# Mutating a minibinder against an HNH endonuclease

The target is an HNH endonuclease from Bacillota.

Target sequence: MAKADLDGVRIIKKKYASKTYELSGDLAKKYPDGVKFSEEGFPNFEPYSIKKVTVNNLEGDAYYDFIKANEAPGFSSTPKGYTWHHVEDGRTLILVPSDLHGEIRHTGGASLIRKGIRP

Starting binder: MRRSIDDQVIDQARDELENIERYFERYVEDLTPEDREDVKQTLETYITHIERYLDRRGVSRTARRTLEEIKRRFRYYVRRLEEIDERERQ

Backbone model:
Amino acid sequence: MAKADLDGVRIIKKKYASKTYELSGDLAKKYPDGVKFSEEGFPNFEPYSIKKVTVNNLEGDAYYDFIKANEAPGFSSTPKGYTWHHVEDGRTLILVPSDLHGEIRHTGGASLIRKGIRP
Amino acid sequence: MRRSIDDQVIDQARDELENIERYFERYVEDLTPEDREDVKQTLETYITHIERYLDRRGVSRTARRTLEEIKRRFRYYVRRLEEIDERERQ
Repeated sequence: MAKADLDGVRIIKKKYASKTYELSGDLAKKYPDGVKFSEEGFPNFEPYSIKKVTVNNLEGDAYYDFIKANEAPGFSSTPKGYTWHHVEDGRTLILVPSDLHGEIRHTGGASLIRKGIRP
Repeated sequence: MRRSIDDQVIDQARDELENIERYFERYVEDLTPEDREDVKQTLETYITHIERYLDRRGVSRTARRTLEEIKRRFRYYVRRLEEIDERERQ
């Protein structure tokens, strides 16, 4: 099995290291505590996790890693409204709200400032 | 009853596309050049994941057609970012 390239599936935002990303609008009502980032810049989605799995030999291929993650709890597909997040340890996936995950994955610095996160 | 692998992949790709579409709707006017580069890299990653899946054996003709359409939608957003970059250079 080829060595996985996990950089393509992990989220890292070094600009937000040790900071909390605060959401706005309707997302702030759903997720009032926001998302804390580690000092390395990894988002900590653990407080929002509804399932955690450890996957041997993650491939770094998002689709096949998600399929492997679904097998452990016996899911026929990823539950609607949720997505698997690759934890930075390279072995763990956690199931988290898709709208929250997408907001963090795509967010740049200017968007965070406009969302109320002050420089 | 397990859904097919093709169907699970399509569901994931659609979810990623929906998240991108919401992101553009909300933020595209306000993206800095750095933000646009970050989003472009994420889009290229999504495209790469689809291309790798399509290179595998056993992908149905219907799933291939659907994933190619989703890939074209990701490429549309890459081009939108490139067009903004080009205009700002003038």

Nothing was tested at the bench: all structures and effects on binding are model predictions.

## Trial 1: Asp15Asn + Ile20Val + Tyr53Leu

In the binder's first helix, Asp15 hydrogen-bonded to target Ser98 and Ile20 lay against target His106. In the second, Tyr53 rested on target Tyr63 and Tyr64. Computed binding held level, and the starting design remained the reference, the design to beat. Each replacement kept its partners, suggesting that these contacts tolerated related or smaller side chains.

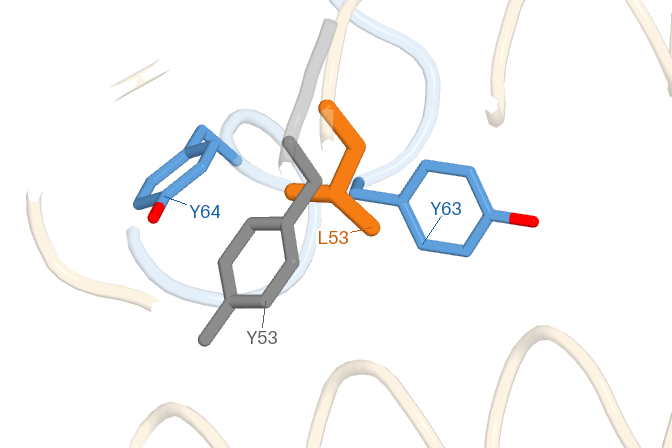
Tyr53Leu beside target Tyr63 and Tyr64, with the old side chain gray, the new one orange and target residues blue. The close-ups each come from a single predicted structure, whose polar contacts are dashed; the description keeps to bonds found in a majority of the models.

## Trial 2: Ala13Gly + Leu31Glu

Binder Ala13, in the first helix, grazed target Tyr63, while loop residue Leu31 brushed target Ser111. The pair was predicted to impair binding and was dropped. The model could not place this variant reliably. Glycine may have loosened the helix, or glutamate disturbed the loop.

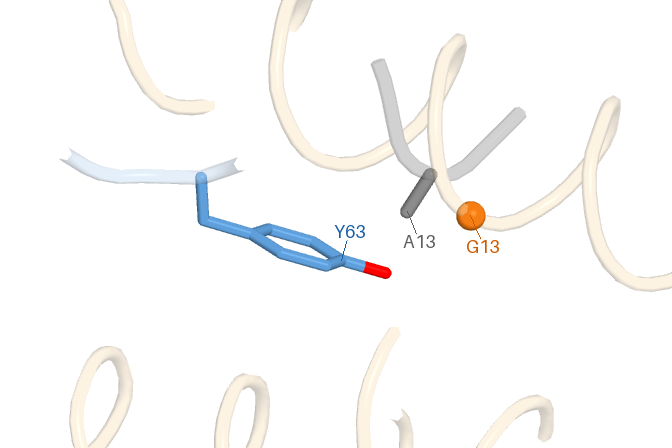
Ala13Gly near target Tyr63.

## Trial 3: Arg2Glu + His49Arg

At the binder's N-terminus, Arg2 skimmed target Glu71, Phe75 and Ser76. His49, in the second helix, sat on target Ala62 and Tyr63. This variant came out behind in the prediction and was discarded. Its placement was uncertain, but glutamate might have repelled target Glu71, or arginine fitted poorly against the two nonpolar surfaces.

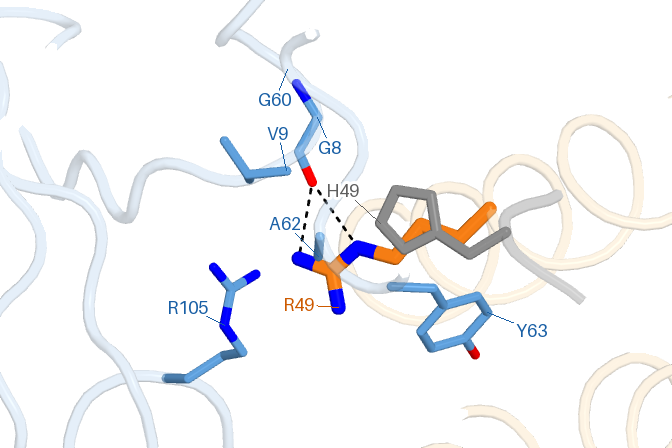
His49Arg with target Ala62, Tyr63 and surrounding residues.

## Trial 4: Glu16Trp + Asp30Ser

Binder Glu16, in the first helix, only just reached target Tyr63, as loop residue Asp30 did target Arg114. The modelled interaction was about as strong as before, so the reference stayed. Ser30 remained peripheral, while Trp16 spread over target Ala62, Tyr63 and Phe66. Extra aromatic packing did not guarantee a gain.

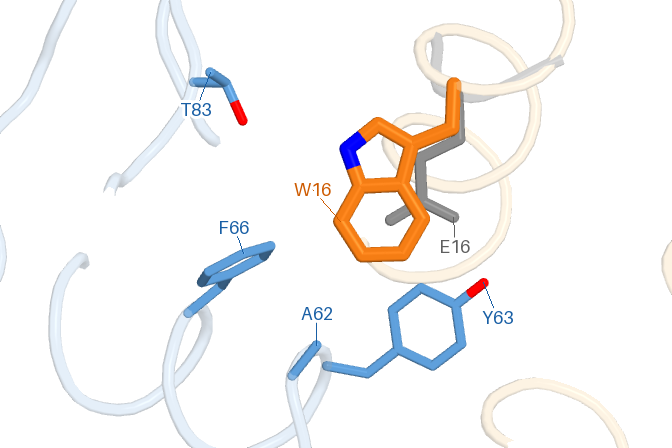
Glu16Trp with target Ala62, Tyr63, Phe66 and Thr83.

## Trial 5: Asp15Glu

Binder Asp15, hydrogen-bonded to target Ser98, was lengthened by one carbon. Predicted binding hardly moved, and the mutation was not kept. Glutamate preserved the bond and added some packing against the serine, which apparently accepted either reach.

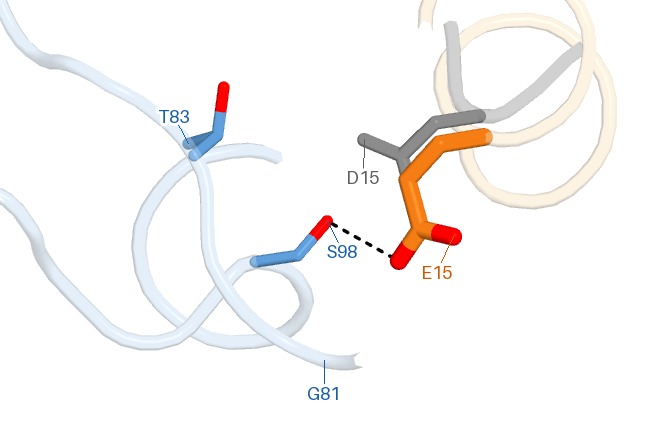
Asp15Glu with target Gly81, Thr83 and Ser98.

## Trial 6: Arg2Met + Ile5Tyr

Binder Arg2 had only glancing contacts around target Glu71, and Ile5, early in the first helix, leaned on target Ile67. Computed binding went up, making this the new reference. Met2 settled against target Glu71, Tyr5 covered target Tyr64 as well as Ile67, and binder Gln12 gained a hydrogen bond to target Thr83. Broader coverage of this helical target surface probably helped, though neither mutation was tried alone.

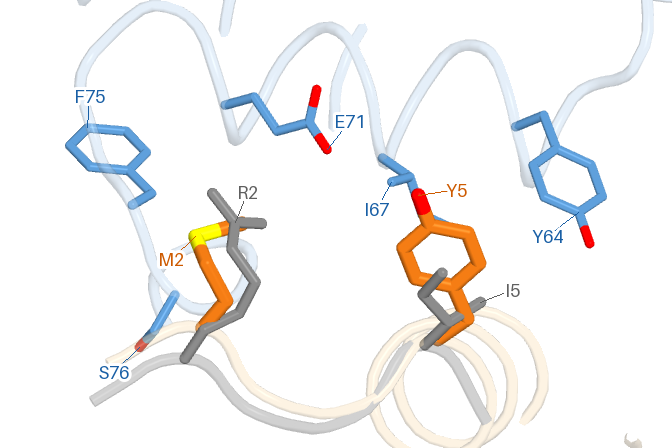
Arg2Met and Ile5Tyr with target Tyr64, Ile67, Glu71, Phe75 and Ser76.

## Trial 7: Tyr23His + Tyr27Trp + Tyr46Glu

Binder Tyr23 lay on target His106 and Thr107 and hydrogen-bonded to the backbone there. One helical turn later, Tyr27 bonded to target Glu103 and Lys115, while Tyr46, on the second helix, bonded to target His106. The variant was predicted to bind much worse and was rejected. No dependable arrangement emerged, perhaps because so much packing and hydrogen bonding was disturbed at once.

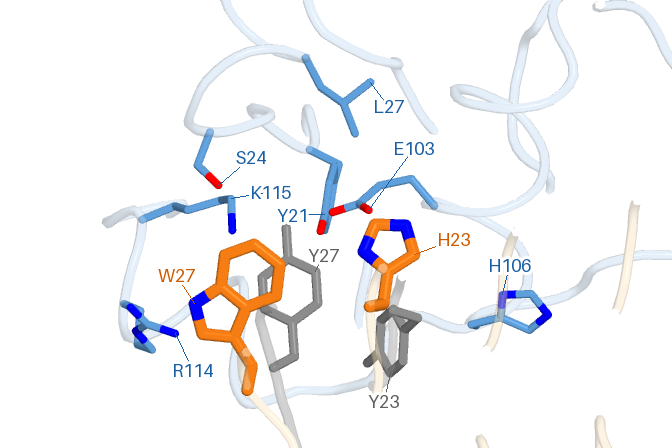
Tyr27Trp and Tyr23His, overlaid on the earlier pose, near target Glu103, His106 and Lys115.

## Trial 8: Val9Ser + Arg26Lys

On the binder's first helix, Val9 touched target Tyr63, and Arg26 lay against target Leu27 while forming a salt bridge with target Glu103. Computed binding fell sharply, and the pair was set aside. Ser9 still met the tyrosine, but Lys26 found no lasting partner, and several hydrogen bonds along the helix disappeared. Both the lost salt bridge and a polar group beside the ring could have contributed.

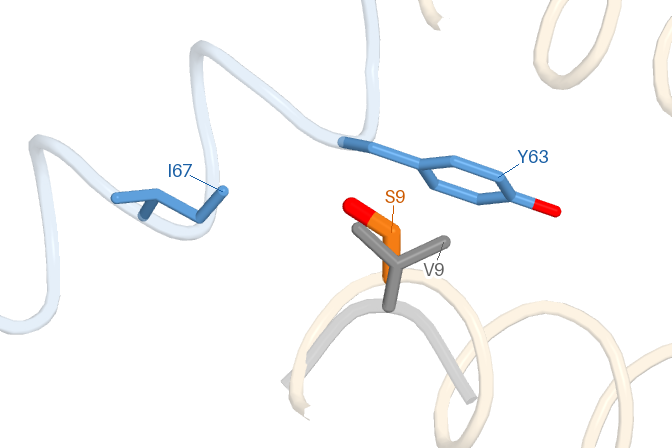
Val9Ser with target Tyr63 and Ile67.

## Trial 9: Leu43Ser

Binder Leu43, in the second helix, had no persistent contact with the target. The modelled interaction became far weaker, so leucine stayed. The complex could not be predicted with confidence, and interface contacts offered no explanation. Leucine may have supported the binder's own hydrophobic core, a job that serine does poorly.

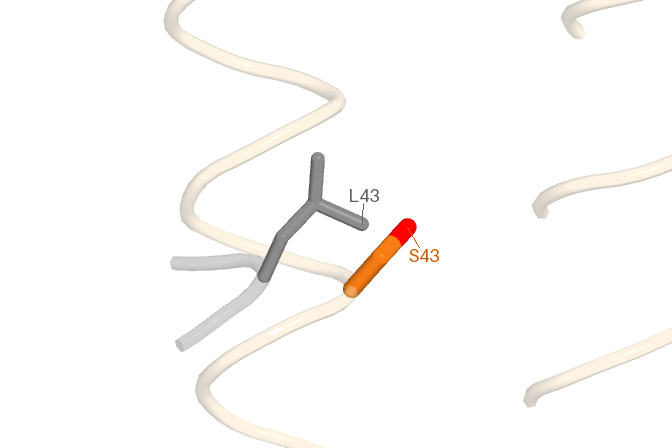
Leu43Ser, with no target residue close enough to be drawn.

## Trial 10: Arg26Lys

Binder Arg26, which engaged target Leu27 and Glu103, was now changed alone. The variant came out behind in the prediction and was not retained. Lysine again held neither contact, so positive charge seemed insufficient without arginine's reach and broad guanidinium group. The loss was smaller than in trial 8, suggesting that Val9Ser had carried its own cost.

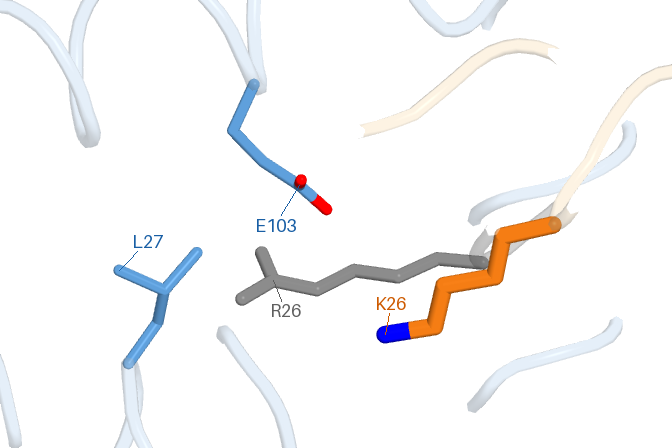
Arg26Lys with target Leu27 and Glu103.

## Trial 11: Tyr27His

Binder Tyr27, late in the first helix, rested on target Glu103 and hydrogen-bonded to it and to target Lys115. This mutation was predicted to improve binding and became part of the reference. His27 kept only the Glu103 contacts, and the binder shifted. Its Ile20 and Tyr23 left target His106, Tyr23 moved onto target Glu103, and Arg26 gained hydrogen bonds to target Ser24. The smaller ring probably allowed a better overall seating.

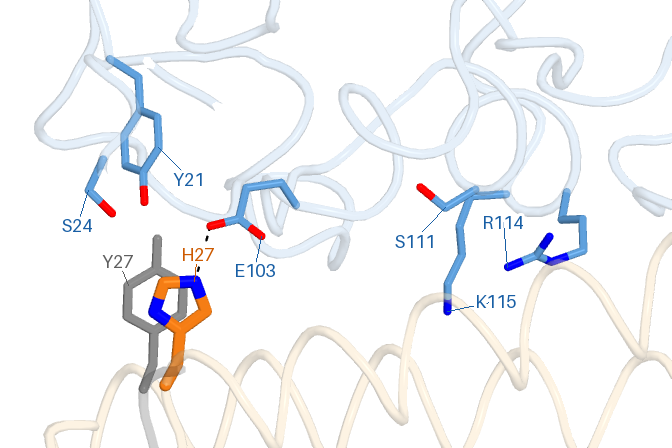
Tyr27His with target Ser24, Glu103, Lys115 and their neighbours.

## Trial 12: Met2Val + Gln8Asn + Val9Ile

Binder Met2 touched target Glu71, Gln8 hydrogen-bonded to target Asn70 beside Ile67 and Ser77, and Val9 met target Tyr63. The prediction was essentially a tie, leaving the reference in place. Val2 lost its contact, whereas Asn8 added bonds to target Thr78 and Ile9 also reached target Ile67. Gains and losses may have cancelled.

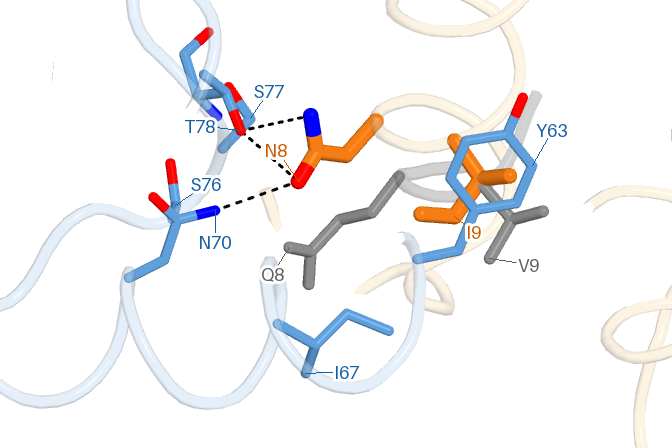
Gln8Asn and Val9Ile with target Tyr63, Ile67, Asn70, Ser77 and Thr78.

## Trial 13: Arg26Tyr + Arg52Val

Binder Arg26 now engaged target Ser24, Leu27 and Glu103. Arg52, in the second helix, formed a salt bridge with target Asp61, though it also lay near positively charged target Arg114. The pair fell far behind in the prediction and was dropped. Tyr26 made no stable contact and Val52 scarcely reached the aspartate. Removing salt bridges from both helices was the likely cause.

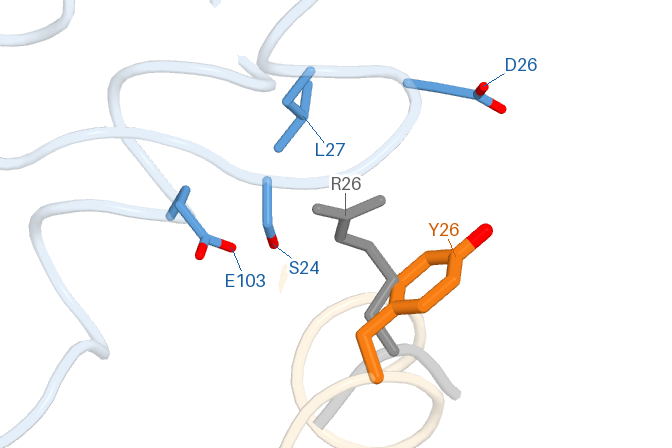
Arg26Tyr with target Ser24, Asp26, Leu27 and Glu103.

## Trial 14: Arg26Thr

Threonine replaced binder Arg26, the partner of target Ser24, Leu27 and Glu103. Computed binding went down, and arginine was retained. Thr26 held none of these contacts, and binder Asn19 lost a hydrogen bond to target Ser98. Like lysine and tyrosine, threonine apparently could not combine reach, charge and hydrogen bonding as arginine did.

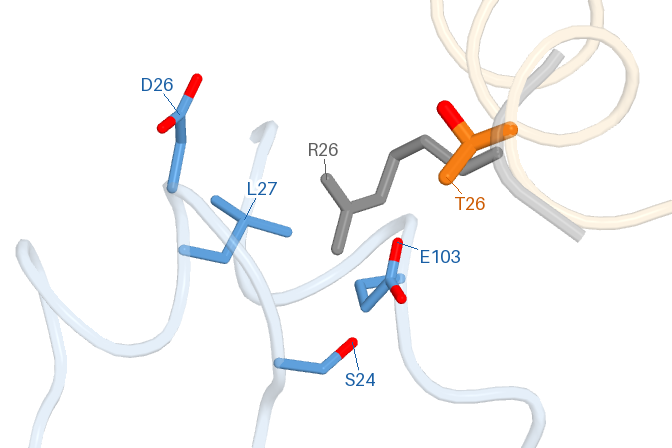
Arg26Thr with target Ser24, Asp26, Leu27 and Glu103.

## Trial 15: Glu16His + Gln41Glu + His49Asp

Binder Glu16 grazed target Tyr63. On the second helix, Gln41 hydrogen-bonded to target Arg10, and His49 rested on target Ala62 and Tyr63. The modelled interaction got stronger, and all three mutations entered the reference.

Glu41 formed a salt bridge with target Arg10 and lay against target Ile12, while binder Asp38 gained a bridge to target Lys13. His16 remained peripheral, and Asp49 kept its packing despite sitting near like-charged target Asp61. Matching the target's basic loop with acidic residues plausibly helped, but no mutation was isolated.

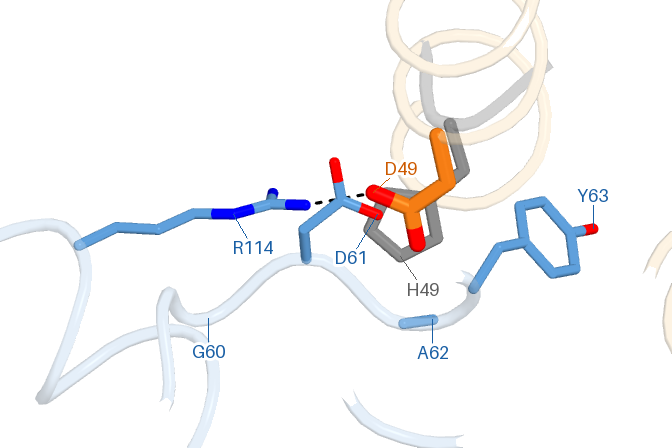
His49Asp with target Asp61, Ala62, Tyr63 and nearby residues.

## Trial 16: Asp15Thr + Thr42Glu

Binder Asp15 hydrogen-bonded to target Ser98, and Thr42, in the second helix, to target Arg105. This variant was predicted to bind worse and was discarded. Glu42 made a salt bridge with the arginine, but Thr15 lost the bond that asparagine and glutamate had preserved. Binder Asp38 and Arg56 also lost bridges to target Lys13 and Glu59. The scattered losses may have outweighed the new contacts.

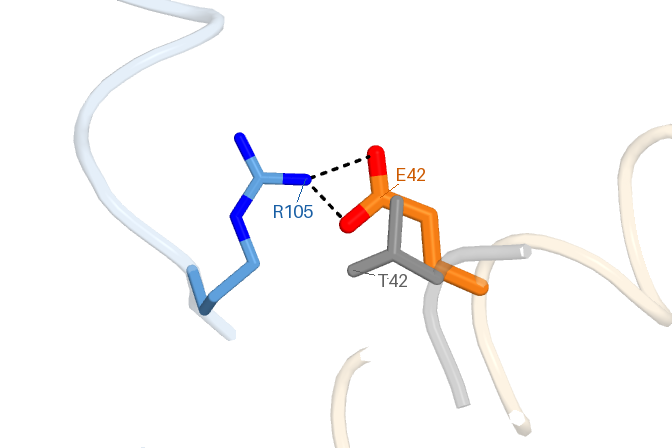
Thr42Glu with target Arg105.

## Trial 17: Asn19Gly

Binder Asn19, midway along the first helix, hydrogen-bonded to the side chain and backbone of target Ser98 and touched target Gly102. Computed binding was about the same, and the reference stood. Glycine gave up both bonds, while binder Asp15 gained one to target Thr83. The asparagine's bonds seemed to be worth little, or to be replaceable.

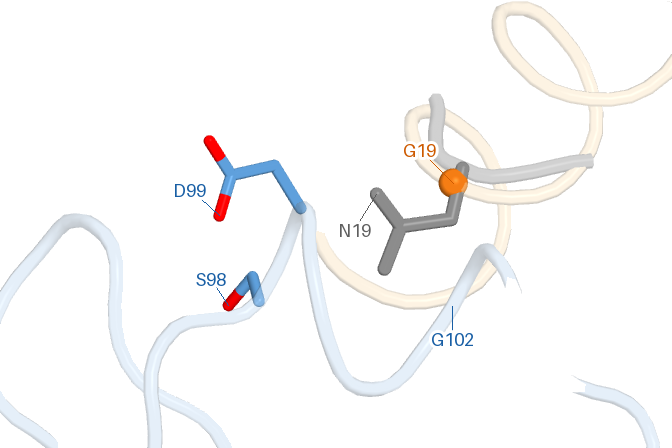
Asn19Gly with target Ser98, Asp99 and Gly102.

## Trial 18: Met1Gln + Phe24Met + Gly58Phe

Binder Met1 brushed target Ser76, while Phe24 in the first helix and Gly58 in a loop had no regular target partners. The variant drew level in the prediction and was not adopted. None of the replacements gained a contact, consistent with positions outside the main interface.

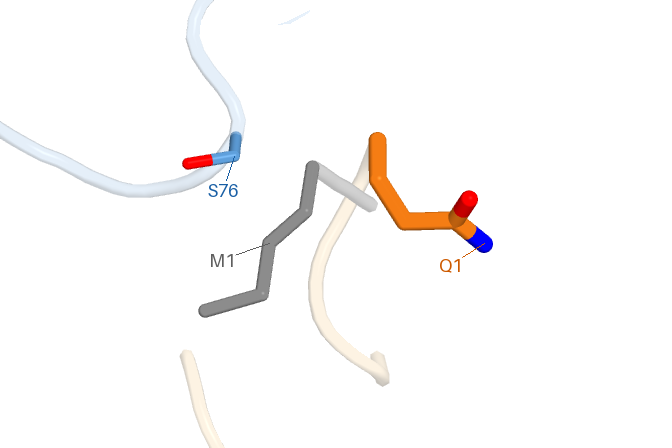
Met1Gln near target Ser76.

## Trial 19: Val9Pro + Arg52Ala

Binder Val9 sat against target Tyr63, and Arg52 lay along target Asp61, near target Arg114. The pair was predicted to impair binding severely and was rejected. Pro9 still touched the tyrosine, but Ala52 made only marginal contact with the aspartate. Proline may have distorted the first helix, and the lost arginine contact may have added to the cost.

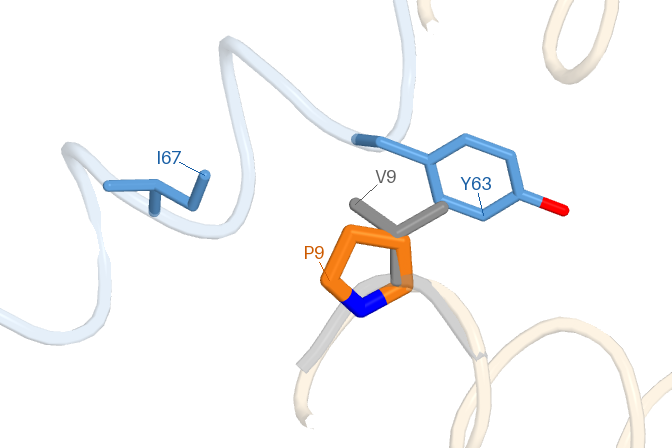
Val9Pro with target Tyr63 and Ile67.

## What this target wants from a binder

The best design came from trial 15 and was predicted to bind far better than the start, with a confidently modelled interface. It carried Arg2Met + Ile5Tyr + Glu16His + Tyr27His + Gln41Glu + His49Asp.

Final binder: MMRSYDDQVIDQARDHLENIERYFERHVEDLTPEDREDVKETLETYITDIERYLDRRGVSRTARRTLEEIKRRFRYYVRRLEEIDERERQ

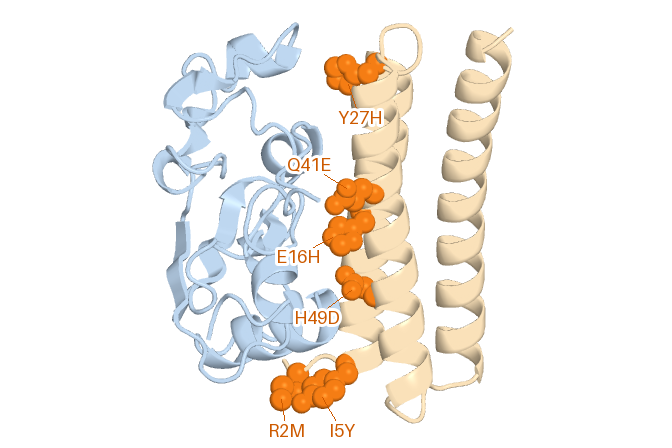
The final complex, with the target pale blue, the binder pale orange and side chains that differ from the start as orange spheres.

The predictions favored covering target Tyr63, Tyr64, Phe66 and Ile67, mainly with aromatic or aliphatic side chains. Binder Tyr5, Val9, Ile50 and Tyr53 did this, along with Gln12, while Gln8 hydrogen-bonded to target Asn70 nearby. Around target Glu103, they favored arginine at binder position 26 and histidine over tyrosine at 27, the preferences best supported by single mutations.

The favored design also matched charges. Binder Asp38 and Glu41 faced target Arg10 and Lys13, while binder Arg52 and Arg56 faced the acidic loop holding target Glu59 and Asp61. Near target Ser98, binder position 15 accepted aspartate, asparagine or glutamate, and Asn19 was dispensable.

The predictions argued against replacing binder Arg26 or making Leu43 small and polar. Less certainly, since these came in combinations, they disfavored serine or proline at 9, shortening Arg52, and replacing tyrosines 23, 27 and 46 together.